Side-chain choices for a minibinder against a SnoaL-like protein

How does a small helical protein cover a greasy patch while satisfying the charges around it? That is the problem posed by this site on a SnoaL-like domain-containing protein from Pseudomonadota. Valines and a phenylalanine lie beside a helix whose glycines leave its backbone exposed, with acidic and basic side chains nearby.

The target sequence is: MKELTRKMVDAVGDAFNANDIDEVMQYFAPNAIFDHAVGTEEHGVRFQGADVIRGVFSGLFEKVDNVHWETLACGIVANKAYCEYRRTAKHKDGTTEEYLSVDILTFKDGMIVHKDTYYKQRNA

The starting minibinder, 63 residues long, is: GAYENVPDAELEALHRVVAQMLRDHQADMKSTGGNGPDWRGMEEMFADVLDVIEREMERRRRQ

Every structure and binding outcome described here is computed, and none has been measured.

In the starting model, the binder's second helix supplies most of the nonpolar contact through Met42, Met45, Phe46 and Val49, helped by Leu14 and Met21 on the first. Binder Glu44 and Asp48 pair with target Lys63, and binder Arg55 with target Glu62. Each step makes substitutions in the current lead, initially this design, and is judged against it.

Step 1 puts serine in place of Asp38, valine in place of Met42 and phenylalanine in place of Val49, all on the binder's second helix. Computed binding is about unchanged, so the current lead stays. Ser38 preserves the hydrogen bond to target Gln121. Val42 loses target Val45 and Phe47, while Phe49 adds target Val52, so losses and gains may offset each other.

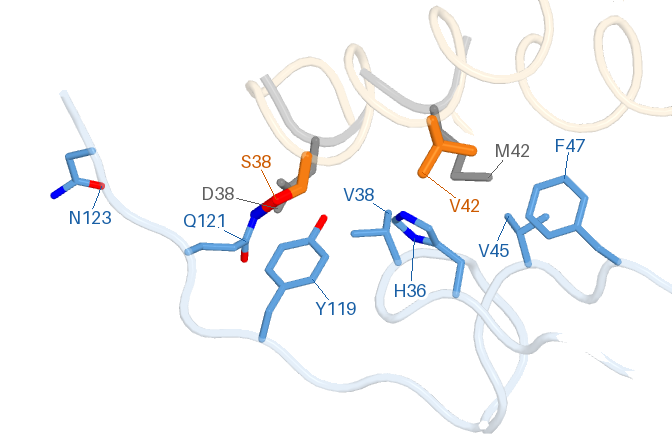
Valine for Met42 and serine for Asp38 near target His36, Val38 and Gln121, with old side chains gray, new ones orange and target residues blue. In every panel, a dashed line is a polar contact in that particular model; some don't hold up in repeat predictions, and the text doesn't count them.

Step 2 gives the binder leucine in place of Ala2, phenylalanine in place of Tyr3 and leucine in place of Val49. The variant underperforms in silico and cannot be placed reliably on the target. Tyr3, in the opening loop, normally hydrogen-bonds to the backbone of target Asp51 and Gly55. Losing its hydroxyl may matter, though the three substitutions cannot be separated.

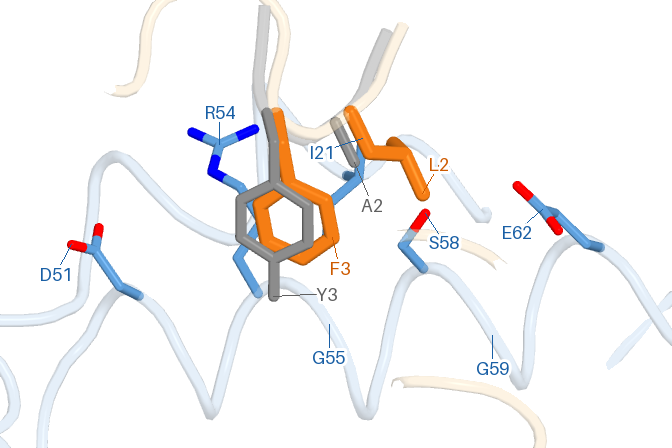
Phenylalanine for Tyr3 and leucine for Ala2, overlaid on the earlier pose near target Asp51, Arg54 and Gly55.

In step 3, lysine in place of Glu44 on the binder's second helix is predicted to weaken binding. The glutamate forms a salt bridge with target Lys63. The variant's position is uncertain, but exchanging that attraction for repulsion between lysines is a likely cause.

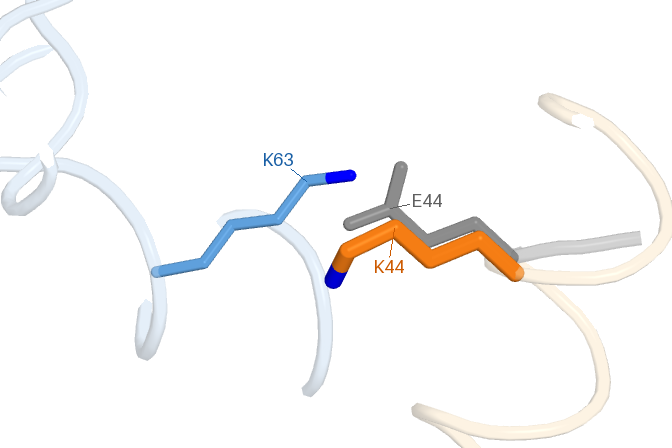
Lysine for Glu44 beside target Lys63.

Step 4 places arginine in place of Glu10 on the binder's first helix, and computed binding goes up. The glutamate has no consistent partner, whereas arginine forms a salt bridge with target Asp51. A long, positive side chain appears to suit this acidic spot, and Arg10 joins the current lead.

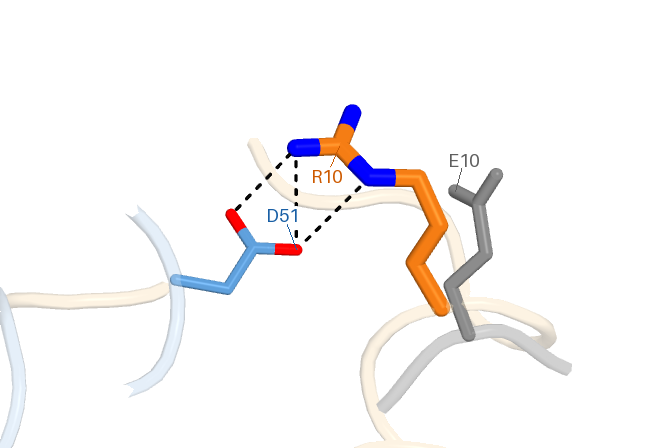
Arginine for Glu10 beside target Asp51.

Step 5 brings isoleucine in place of Met45 and leucine in place of Val52 on the binder's second helix. The pair is predicted to strengthen binding greatly. Ile45 keeps methionine's contacts with target Phe47 and Val56 but gives up His36. Binder Val52 only grazes the target, while the longer leucine rests on target Gly55 and Ser58. A less flexible side chain at 45 and better reach at 52 could each contribute, and both are carried forward.

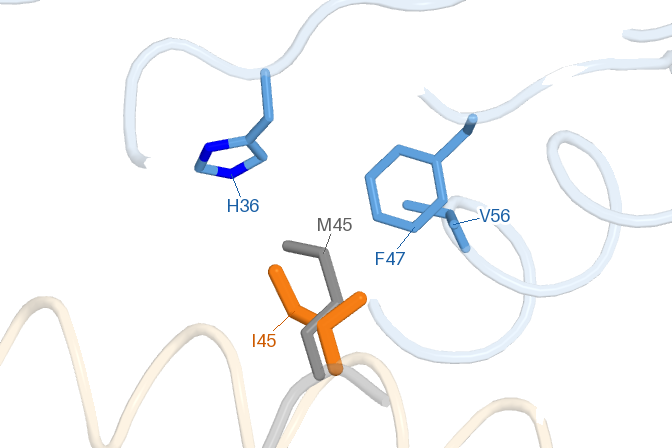
Isoleucine for Met45 near target His36, Phe47 and Val56.

With arginine in place of Ser31 on the binder's first helix, step 6 leaves computed binding about level. Neither side chain engages the target consistently, so the added charge seems to lack a partner. The current lead stands.

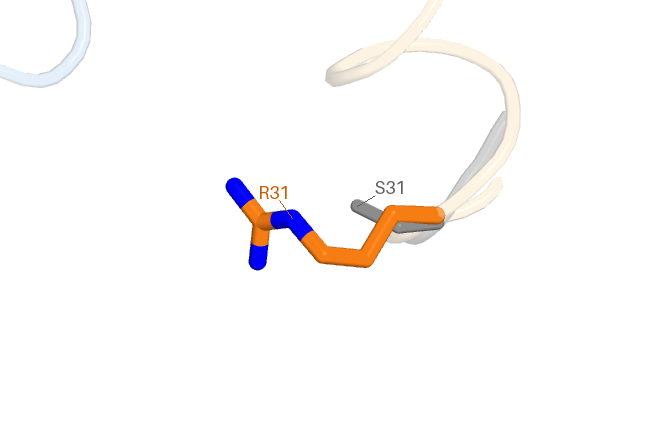
Arginine for Ser31, with no target residue close enough to draw.

Step 7 combines lysine in place of binder Arg10 with phenylalanine in place of binder Met42. Computed binding goes down sharply. Although still positive, Lys10 does not maintain the salt bridge to target Asp51. Phe42 touches target His36, Val38 and Val45 just as methionine does, but a rigid ring may fit them less comfortably. Either substitution could be responsible.

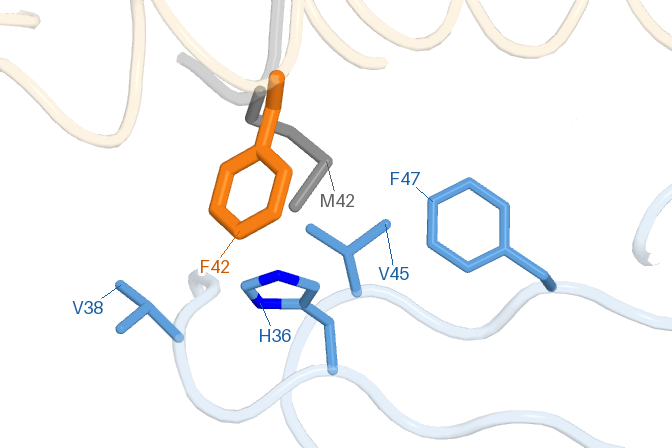
Phenylalanine for Met42 near target His36, Val38, Val45 and Phe47.

Threonine in place of Asp8, on the binder's first helix, makes little difference in silico in step 8. Neither residue holds a contact with the target. Binder Glu44 stops packing against target Lys63, without evident cost, and the substitution is not kept.

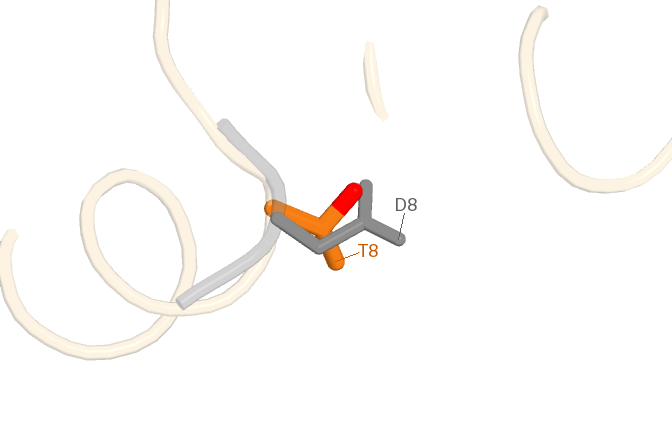
Threonine for Asp8, with no target residue near enough to show.

Step 9 gives the binder histidine in place of Tyr3, asparagine in place of Leu14 and tyrosine in place of Ile45. It underperforms badly in silico, with no dependable bound arrangement. In the current lead, Tyr3 bonds to the target backbone, Leu14 covers target Asp51 and Val52, and Ile45 meets target Phe47 and Val56. Shortening the first, making the second polar and enlarging the third could each disturb the fit.

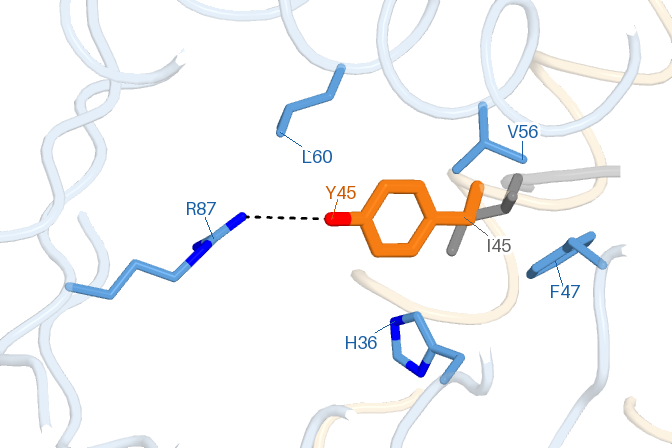
Tyrosine for Ile45 near target His36, Phe47, Val56 and Leu60.

In step 10, histidine in place of binder Val49 is predicted to weaken binding greatly. Valine lies against Gly55 and Val56 of the target helix, where glycine's lack of a side chain allows a close approach. The variant gives no trustworthy contacts to inspect. Since bulky phenylalanine is tolerated here among the substitutions of step 1, histidine's polarity is a likelier problem than its size.

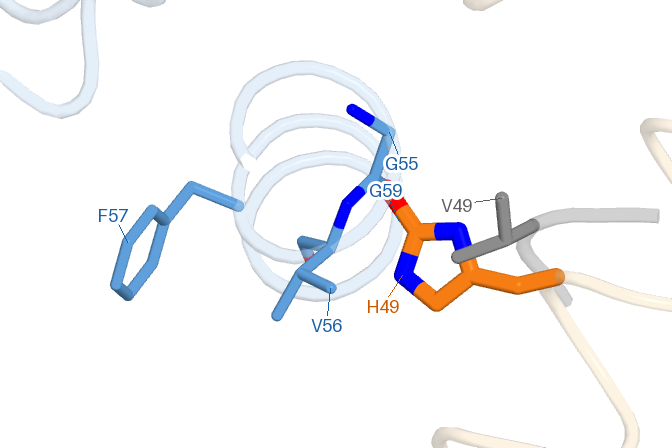
Histidine for Val49 near target Gly55, Val56 and Gly59.

Step 11 puts isoleucine in place of Phe46 on the binder's second helix, and computed binding holds roughly steady. Isoleucine retains target Phe47 but loses Val45. Elsewhere, binder Asp28 gains a hydrogen bond to target Thr40, and binder Ala2 loses one to target Arg54. The ring appears dispensable, though the current lead keeps it.

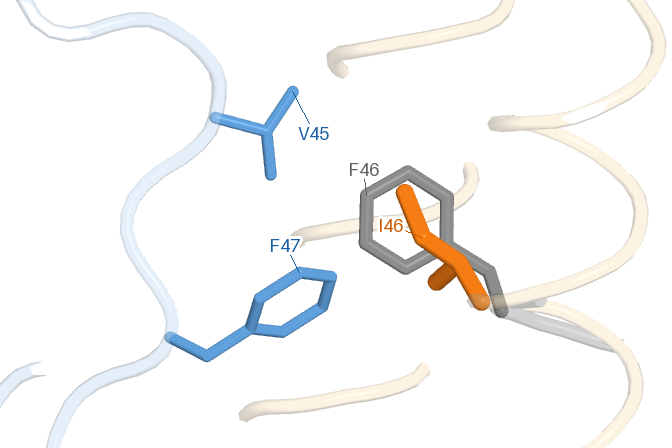
Isoleucine for Phe46 beside target Val45 and Phe47.

Alanine in place of binder Met42, in step 12, sends computed binding far down. Methionine spans target His36, Val38 and Val45, while alanine only brushes Val45. A lone methyl group probably leaves too much of this patch uncovered.

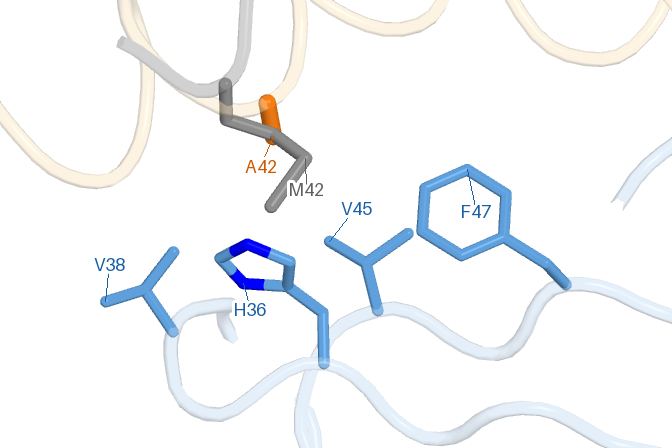
Alanine for Met42 near target His36, Val38, Val45 and Phe47.

Step 13 gives the binder tryptophan in place of Tyr3, leucine in place of Asp38 and alanine in place of Ile45. Together they are predicted to weaken binding severely, and the placement of the binder becomes unclear. Tryptophan lacks tyrosine's hydroxyl, leucine cannot reproduce aspartate's hydrogen bond to target Gln121, and alanine offers less surface to target Phe47 and Val56. Their individual shares are unknown.

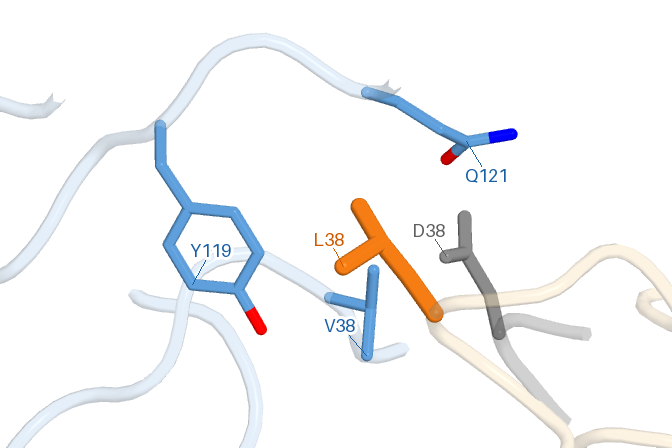
Leucine for Asp38 near target Val38, Tyr119 and Gln121.

In step 14, tyrosine in place of binder Met42 underperforms by a wide margin in silico. It still touches target His36, Val38 and Val45, and only the packing of binder Asp38 against target Val38 disappears. The contacts hardly explain so large a drop, although a poorly accommodated ring would also fit step 7.

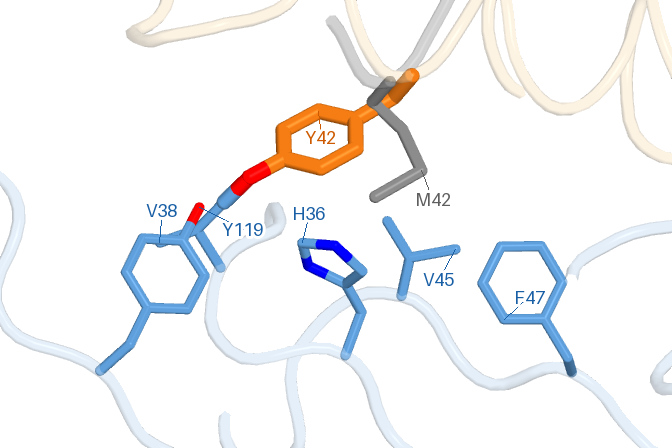
Tyrosine for Met42 near target His36, Val38, Val45 and Tyr119.

Step 15 pairs glutamine in place of binder Tyr3 with asparagine in place of binder Met42. Computed binding goes down steeply, and no convincing complex emerges. Small polar amides may be poor replacements for a ring lying on target Arg54 and Gly55 and a nonpolar chain lying on target valines, but neither substitution is tested alone.

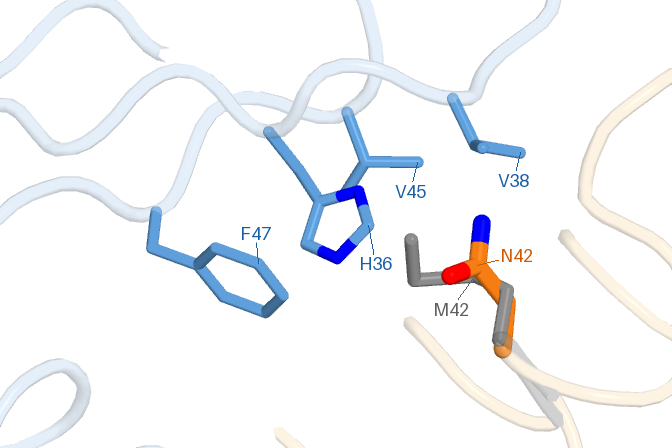
Asparagine for Met42, overlaid on the earlier pose near target His36, Val38, Val45 and Phe47.

Step 16 gives the binder methionine in place of Val6, arginine in place of Ser31 and glutamine in place of Gly34. The variant outperforms the current lead in silico, and all three are kept. In the opening loop, Met6 settles against target Asp51, which valine scarcely reaches. Arg31 only skims target Thr40, and Gln34, in a loop, finds no lasting partner. Binder Asp28 gains a hydrogen bond to target Thr40, and binder Asp38 now meets target Tyr119. Arg31 alone is neutral in step 6, so the gain may come from the other substitutions or from the combination.

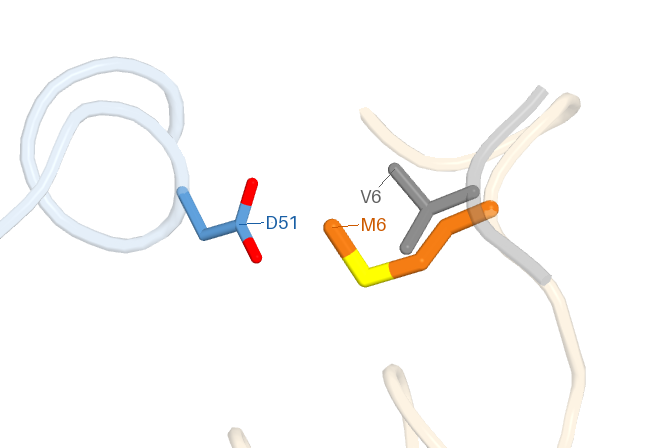
Methionine for Val6 beside target Asp51.

The best design overall carries Met6, Arg10, Arg31, Gln34, Ile45 and Leu52. It far outperforms the start in silico, with a confidently modelled interface. Its sequence is: GAYENMPDARLEALHRVVAQMLRDHQADMKRTGQNGPDWRGMEEIFADVLDLIEREMERRRRQ

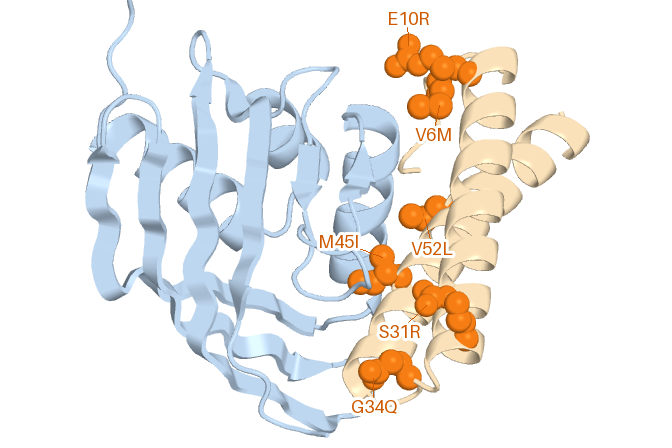
The whole final complex, with the target pale blue, the binder pale orange and side chains that differ from the start as orange spheres.

The predictions favor a binder with a closely fitted nonpolar center over target Val38, Val45, Phe47 and Val56. Binder position 42 suits methionine, with valine tolerated in one combination, while alanine and tyrosine are costly and phenylalanine and asparagine are suspect. Isoleucine at 45 and leucine at 52 are favored as a pair. Position 46 accepts phenylalanine or isoleucine, and position 49 suits valine, with histidine to be avoided.

Around that center, the predictions favor complementary charge: arginine at binder position 10 for target Asp51, and glutamate rather than lysine at 44 for target Lys63. Binder Tyr3 and Leu14 are prudent to keep, as is a hydrogen-bonding residue at 38, although that evidence comes only from combined substitutions. Met6, Arg31 and Gln34 are favored as a group, while single substitutions that find no target partner offer little computed benefit.